# Fitting a two-helix minibinder to a PspA/IM30 protein

A phenylalanine juts from one of the target's helices, flanked by leucines and arginines, and both helices of a 69-residue minibinder close around its ring. The target is a PspA/IM30 family protein from a Deltaproteobacteria bacterium.

Target sequence: MTLPPLSIMGRLKDLLRANTRSLLQSDRLDRFLARLITLLEKLRNRIRTVEMELEEIEEERVLLLKAAESTEKQAKEARAQGRDEEAESLEEQTHHFRRRYEAFDEIYQRLKQQVETLRVKYRELEEIRKAAQTRMAPDFDLDAKFDALEREIAENAVEDELQELKKRLEQEK

Starting binder: MSKEEEKKFLRIEEVSLIIKAFEAAIKILRIAAKGPGGDDEKKLEKLFDEFDEAVDALEEVVEELKALE

In silico complex, binder last:
């Protein structure tokens, strides 16, 4: 597990201590900060992986729709030929595929809404960081430290994408 | 329930718990950013408990997802 640079987390700790005084015991604050750092890492990883999950769910929805259409067509053909038991079985399969399609559609919509909520919460965090900067001494530049951290994370994500692309190109040779 | 369906529901629960933990964390940080008020200490104690509860539940869901791998 890779943590953000220590200097930025130290400044978050200083911010909390300066503005909370000693409202909480040091152990609770230290535990909160350690878990928040881990949560921020999970958030960044989750946003990317949830977007991949949404793509997988969309692919599954398409397959279920095609399966339902295929079994429905086969059921109608079987009924036209007097094969009623086969038609009934295919109709039950069609209903099964459609129920699963609806379930995956609900999952897709829920996850899509959750990703948007996560992005809103991330923007709220940025607003809080900017407000805290205004209340601190003028020579303390928390915004520059957050900007540097965000650039490092974005650069690592691009590098990871480039490495994955290189692997795919090598496998296709 | 199949393993694939269980994974999808656990994924939804995982994201919900991340959001819940973030909501508590954001409220804690808002209090810190404004400076302490009269009742902020008791309010902060509840928020730290909510944050810890959400993160504890999240860790359990992550372990369940790993077990399905």
């Amino acid at each position: 597990m890779t943590l953000p640079p220590l200097s930025i987390m130290g400044r978050l700790k200083d911010l909390l201590r300066a503005n909370t005084r000693s409202l909480l015991q040091s152990d609770r604050l230290d535990r909160f900060l350690a878990r928040l750092i881990t949560l921020l890492e999970k958030l960044r990883n989750r946003i990317r992986t949830v977007e991949m999950e949404l793509e997988e769910i969309e692919e599954e929805r398409v397959l279920l729709l095609k399966a339902a259409e295929s079994t429905e067509k086969q059921a109608k053909e079987a009924r036209a030929q007097g094969r009623d038991e086969e038609a009934e079985s295919l109709e039950e399969q069609t209903h099964h595929f459609r129920r699963r399609y609806e379930a995956f559609d609900e999952i897709y919509q829920r996850l899509k809404q959750q990703v948007e909520t996560l992005r809103v919460k991330y923007r709220e965090l940025e607003e809080i960081r900017k407000a805290a900067q205004t209340r601190m001494a003028p020579d303390f530049d928390l915004d520059a430290k957050f900007d540097a951290l965000e650039r490092e994370i974005a650069e690592n994500a691009v590098e990871d994408e480039l490495q994955e692309l290189k692997k795919r190109l090598e496998q296709e040779k | 329930m199949s393993k694939e369906e269980e994974k999808k529901f656990l994924r939804i629960e995982e994201v919900s718990l991340i959001i819940k933990a973030f909501e508590a964390a954001i409220k804690i940080l808002r209090i810190a950013a404004k400076g302490p008020g009269g009742d902020d200490e008791k309010k902060l104690e509840k928020l730290f408990d909510e944050f810890d509860e959400a993160v504890d539940a999240l860790e359990e869901v992550v372990e369940e997802l790993k077990a399905l791998e």

That ring is the target's Phe32. Binder helix 1 runs past it, a short loop turns the chain near target Asn19, and helix 2 comes back alongside target Arg28 and Arg35. Each round makes one or more swaps in the parent, the best design so far. Every structure and binding outcome here comes from computer prediction, with nothing measured.

## Helix 1 beside target Arg46

Round 1 tries E14N, and predicted binding stays about the same. On binder helix 1, Glu14 forms a salt bridge with target Arg46, and Asn14 replaces it with a hydrogen bond. A neutral polar partner seems to serve this arginine about as well as a charged one. The parent keeps Glu14.

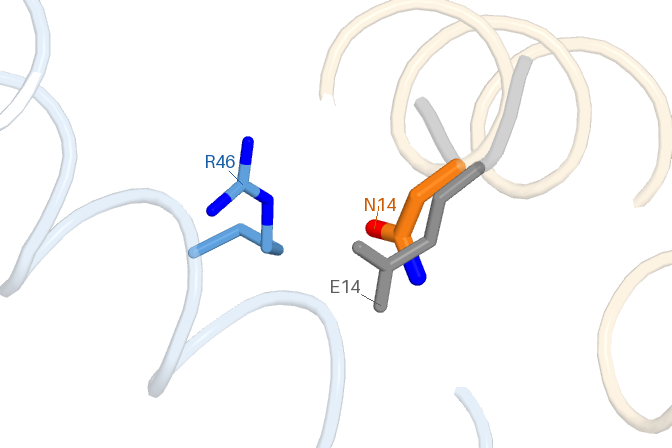
E14N beside target Arg46, with the old side chain in gray, the new one in orange and target residues in blue. Dashes in these pictures mark polar contacts in a single prediction; the discussion ignores those that don't recur across predictions.

## The loop and helix 2

Round 2 combines A32N/L44I/F51E, and the design is predicted to bind far more weakly. In the parent, Ala32 near the end of helix 1 touches target Leu16 and Asn19. On helix 2, Leu44 rests against target Leu23 and Leu24, and Phe51 against target Phe32, Arg35, Leu36 and Leu39. The variant cannot be placed reliably on the target. Burying a charge at position 51 is a plausible cause, but this round cannot separate the swaps, and all are dropped.

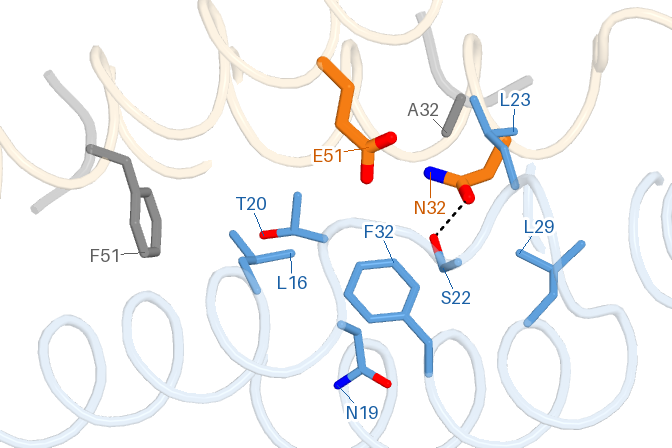
A32N and F51E, with target residues including Leu16, Asn19, Leu23 and Phe32.

With E41R, round 3 gives a design predicted to bind more tightly. Glu41, early in binder helix 2, leans on target Leu23. Arg41 keeps that contact and adds a hydrogen bond to the backbone of target Ser22, while distant binder Arg11 gains a salt bridge with target Glu53. The benefit could come from the new bonds or from removing the acid. This design becomes the parent.

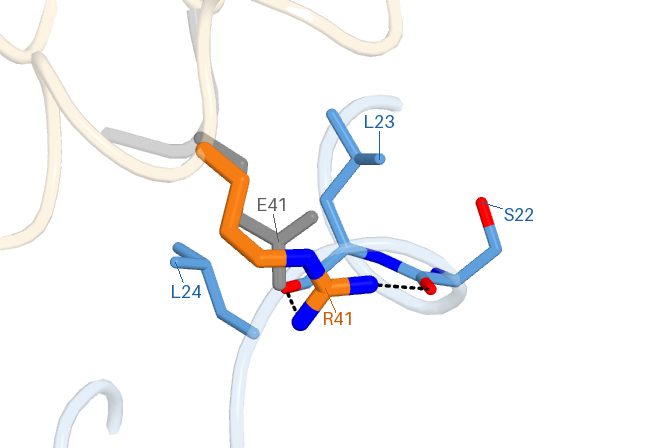
E41R beside target Ser22, Leu23 and Leu24.

Round 4 makes F51K alone, and predicted binding is far weaker. The binder's Phe51 nestles against target Phe32, Arg35 and Leu36, whereas the lysine version finds no dependable docking position. Lysine removes a broad nonpolar surface and brings positive charge near an arginine, and either could hurt. Phe51 stays.

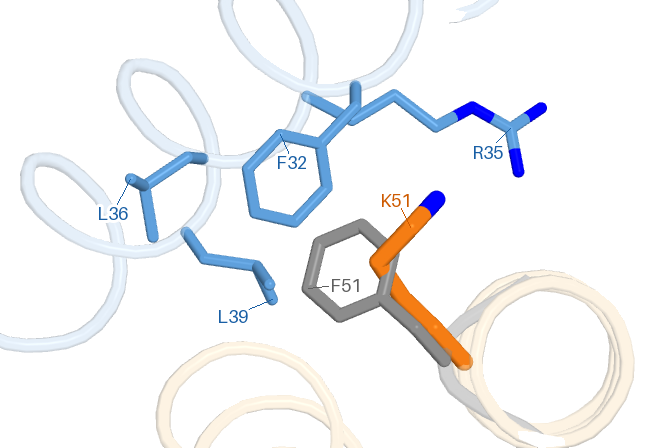
F51K with target Phe32, Arg35, Leu36 and Leu39.

G38E, in round 5, leaves predicted binding essentially unchanged. Gly38, at the start of binder helix 2, has no consistent partner, and glutamate only grazes target Ser22 and Leu23. The position seems too peripheral for this swap to count, and it is not kept.

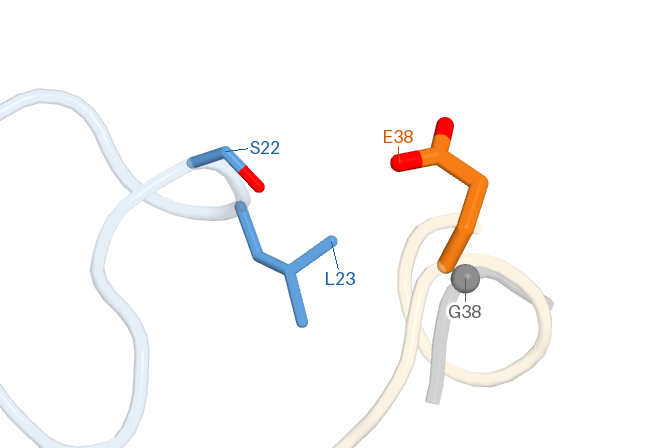
G38E near target Ser22 and Leu23.

Round 6 brings L58A, which is predicted to bind about as well as the parent. Leu58, farther along binder helix 2, lies against target Lys42, and alanine no longer reaches it. That contact apparently adds little, but with nothing gained the parent retains leucine.

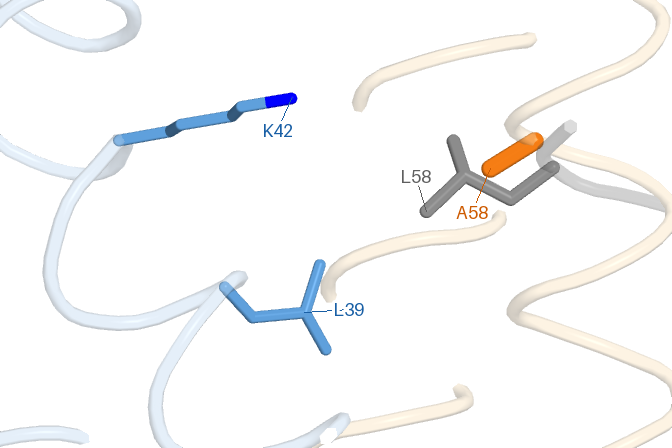
L58A near target Leu39 and Lys42.

In round 7, the P36A variant is predicted to bind much more weakly. Pro36 sits in the binder's loop against target Asn19, Thr20 and Leu23, and with alanine no trustworthy complex emerges. Proline restricts the backbone as well as offering a nonpolar ring, so it may both shape the turn and fill this patch. The swap is discarded.

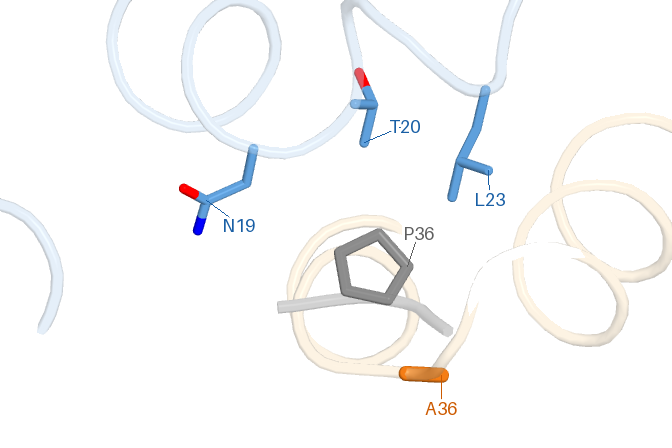
P36A, with the variant laid onto the parent's pose beside target Asn19, Thr20 and Leu23.

Round 8 tests F51T, and the prediction is for far weaker binding. Threonine makes none of the ring's contacts with target Phe32, Arg35 and Leu36. The binder also shifts, its Ile18 losing target Leu39 and its Phe48 losing target Arg28. Since a neutral replacement suffers as lysine does, loss of the large hydrophobic ring is the likeliest shared cause. The parent is unchanged.

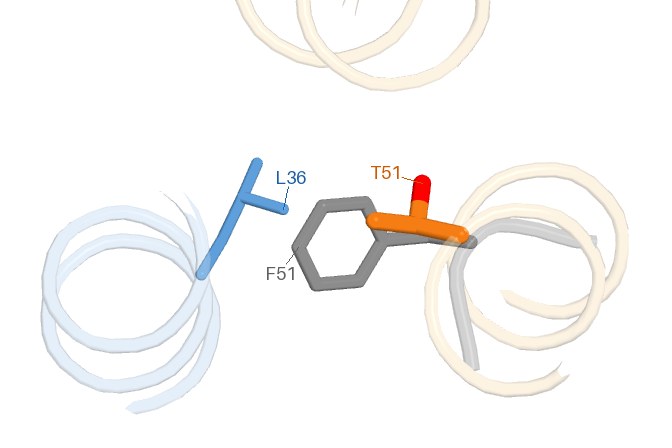
F51T near target Leu36, with the old binder laid onto the new pose.

## The helices on either side of the turn

K34H makes no appreciable difference to predicted binding in round 9. At the end of binder helix 1, Lys34 has no lasting target contact in this parent, and histidine merely brushes target Arg135. Neither appears to contribute much, and lysine remains.

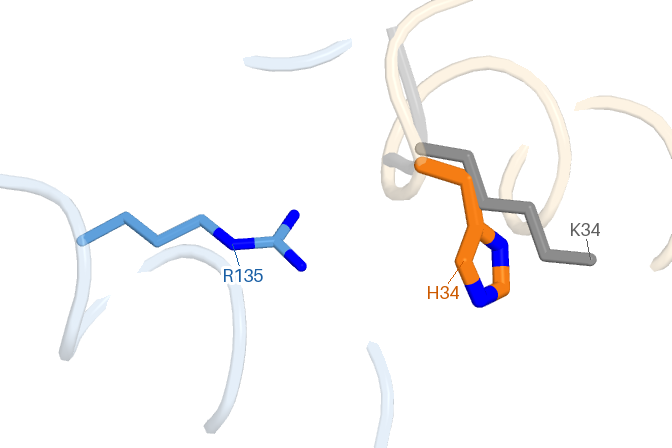
K34H near target Arg135.

Round 10 introduces A25I, and this design is predicted to bind more weakly. Ala25 on binder helix 1 faces target Phe32. Isoleucine touches that ring too and also reaches target Leu36, so the contacts alone do not explain the loss. Perhaps its branched side chain crowds a space that suits a methyl group. Alanine is retained.

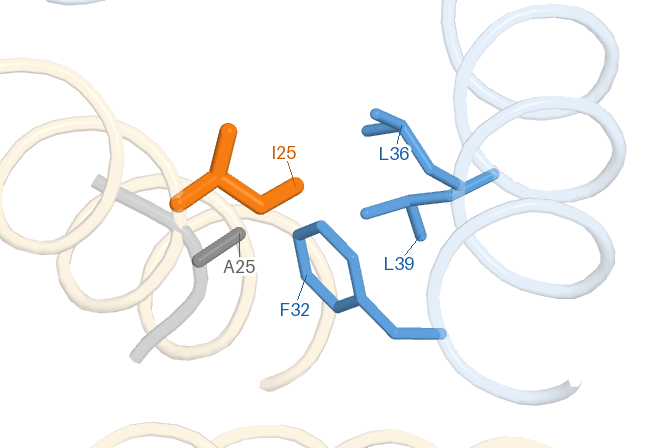
A25I with target Phe32, Leu36 and Leu39.

For R41F in round 11, predicted binding is level with the parent's. The binder's Phe41 gives up arginine's contacts with target Ser22 and Leu23 and settles against target Leu16 and Asn19, while nearby binder residues pick up target Leu12. Arginine's hydrogen bond therefore looks replaceable: new packing may compensate, or losing the original glutamate may be what matters. Arg41 carries on.

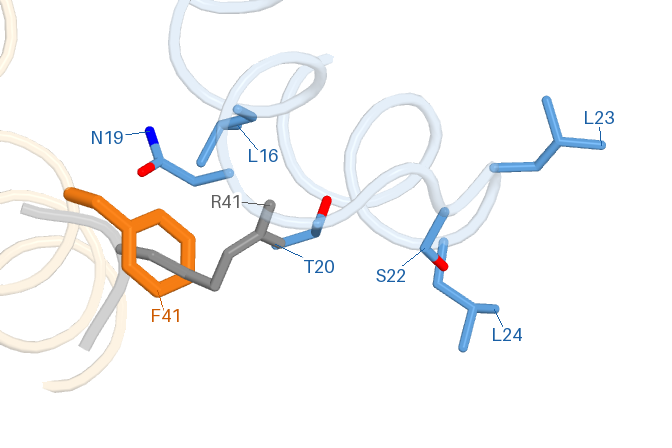
R41F with target residues including Leu16, Asn19, Ser22 and Leu23.

## The long face of helix 1

Round 12 makes I18Y, and the result is predicted to bind more tightly. The binder's Ile18 touches target Leu39 and Arg46. Tyrosine keeps both, extends to target Leu43 and Leu118, and hydrogen bonds to the backbone of Leu39. Its ring probably fills the space between target helices more fully while giving its hydroxyl a partner. Tyr18 joins Arg41 in the parent.

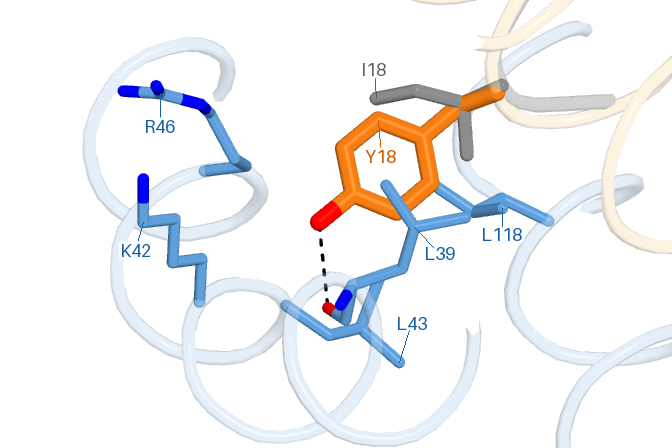
I18Y among target Leu39, Lys42, Leu43, Arg46 and Leu118, with the old binder laid onto the new pose.

F22L follows in round 13, with little change in predicted binding. The binder's Phe22 spreads across target Leu36, Leu39, Leu40, Leu43, Leu118, Lys121 and Leu125. Leucine holds only Leu43 and Lys121, though binder Val15 regains target Leu118. A residue with many neighbors is evidently not always indispensable. The parent keeps Phe22.

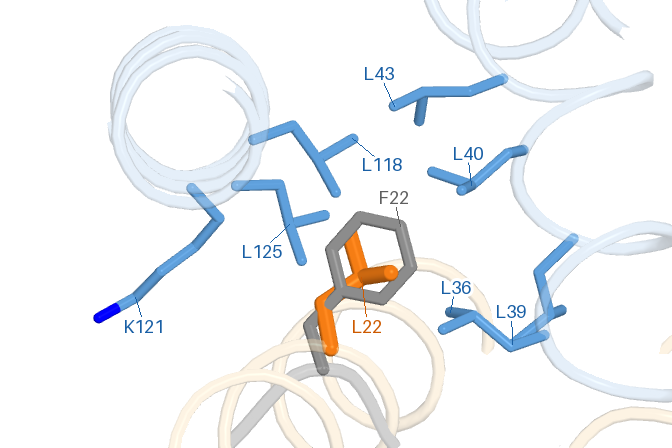
F22L amid target residues including Leu39, Leu43, Leu118 and Lys121.

Round 14 tries V15N, and the predictions rate it on a par with the parent. Binder Val15 rests on target Gln114. Asparagine stays there and adds hydrogen bonds to Gln114 and target Arg46, but contacts fade elsewhere, including the salt bridge from binder Glu5 to target Arg100. New hydrogen bonds may only repay the cost of taking a polar group out of water. Valine stays.

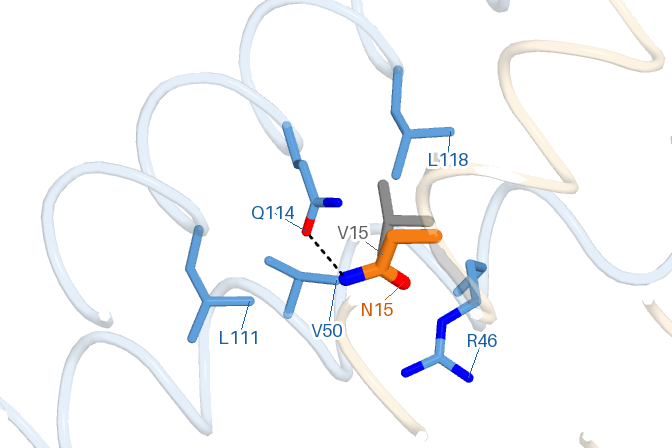
V15N with target Arg46, Val50, Leu111, Gln114 and Leu118.

With E14R in round 15, the binder is predicted to bind more weakly. Its Glu14 pairs with target Arg46, whereas Arg14 puts a positive charge against that same residue. A salt bridge to target Glu53 appears, but binder Tyr18 trades its hydrogen bond to the Leu39 backbone for one to Arg46. Given that neutral asparagine is tolerated here, repulsion is a better explanation than the missing salt bridge. The swap is set aside.

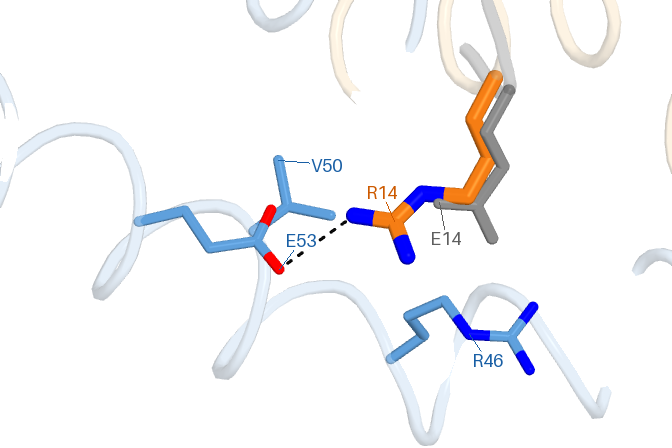
E14R beside target Arg46, Val50 and Glu53.

Round 16 combines K8Y/E23Q/A33L, and the design is predicted to bind more tightly. Early in helix 1, Lys8 touches target Ile57 and Ile107, while Tyr8 lies against target Glu53, Ile57 and Phe104 and hydrogen bonds to Glu56. Midway along, Gln23 gives up Glu23's salt bridge with target Lys121 and scarcely reaches it.

At the far end, Leu33 preserves Ala33's backbone hydrogen bond to target Asn19 and adds packing against target Leu12, Leu15, Leu16 and Ala132. Fuller hydrophobic contact at both ends of the helix is a reasonable explanation, but no swap can be credited individually. All three enter the parent.

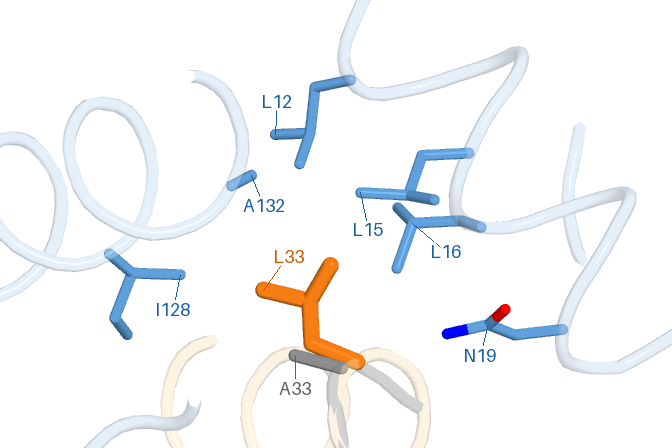
A33L among target Leu12, Leu15, Leu16, Asn19, Ile128 and Ala132, with the old binder laid onto the new pose.

Round 17 applies F22L to this new parent, and predicted binding again holds steady. Of the ring's wide set of partners, binder Leu22 retains only target Leu39 and Lys121, while binder Tyr18 gains a hydrogen bond to the backbone of target Leu43. A smaller hydrophobic side chain seems adequate in both backgrounds, though Phe22 is kept.

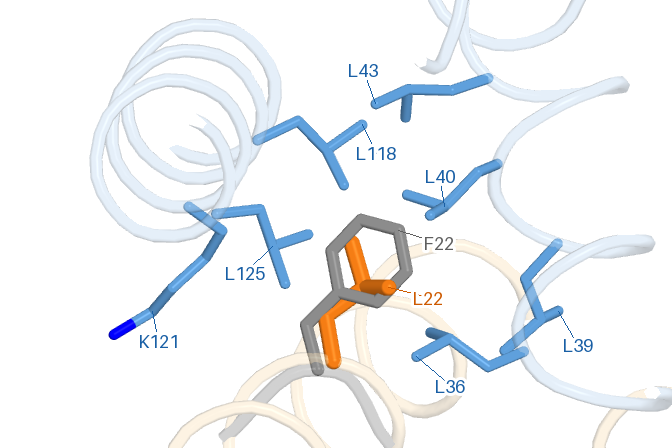
F22L with target residues including Leu36, Leu39, Leu43 and Lys121.

In round 18, R30E is predicted to bind about as tightly as the parent. Binder Arg30 lies along target Ile128 and Phe140, and glutamate keeps only Ile128. Tolerance of a charge reversal suggests that charge matters little at this position. The swap is not adopted.

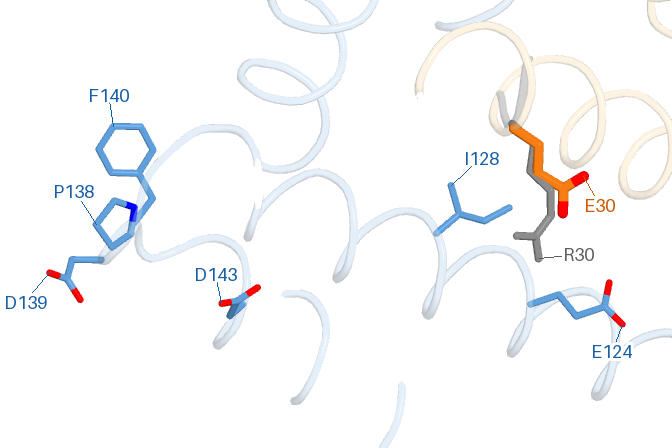
R30E near target residues including Glu124, Ile128 and Phe140.

## The whole interface

The best design comes from round 16. It carries K8Y/I18Y/E23Q/A33L/E41R and is predicted, with a confidently modelled interface, to bind far more tightly than the starting binder.

Final binder: MSKEEEKYFLRIEEVSLYIKAFQAAIKILRIALKGPGGDDRKKLEKLFDEFDEAVDALEEVVEELKALE

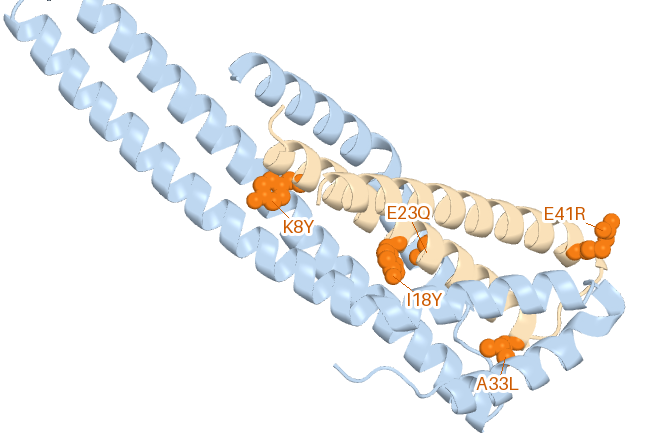
The final complex, with the target in pale blue, the binder in pale orange and side chains that differ from the start as orange spheres.

The predictions favor a binder with a large hydrophobic ring at position 51 and a small side chain at 25, both against target Phe32, and proline at 36 in the turn. They favor tyrosine at binder position 18, reaching among target Leu39, Leu43 and Leu118, and arginine or phenylalanine over glutamate at 41. Binder Tyr8, Gln23 and Leu33 are favored as a set. The acidic residues of helix 2 pair with target Arg28, Arg31 and Arg35, though no swap tests their worth.

Binder position 14 can be acidic or neutral and polar, position 22 accepts phenylalanine or leucine, and positions 15, 30, 34, 38 and 58 tolerate the swaps tried. The changes to avoid, by these predictions, are a charged or small polar residue at 51, alanine in place of the loop proline, branched bulk at 25, and a positive charge at 14 facing target Arg46.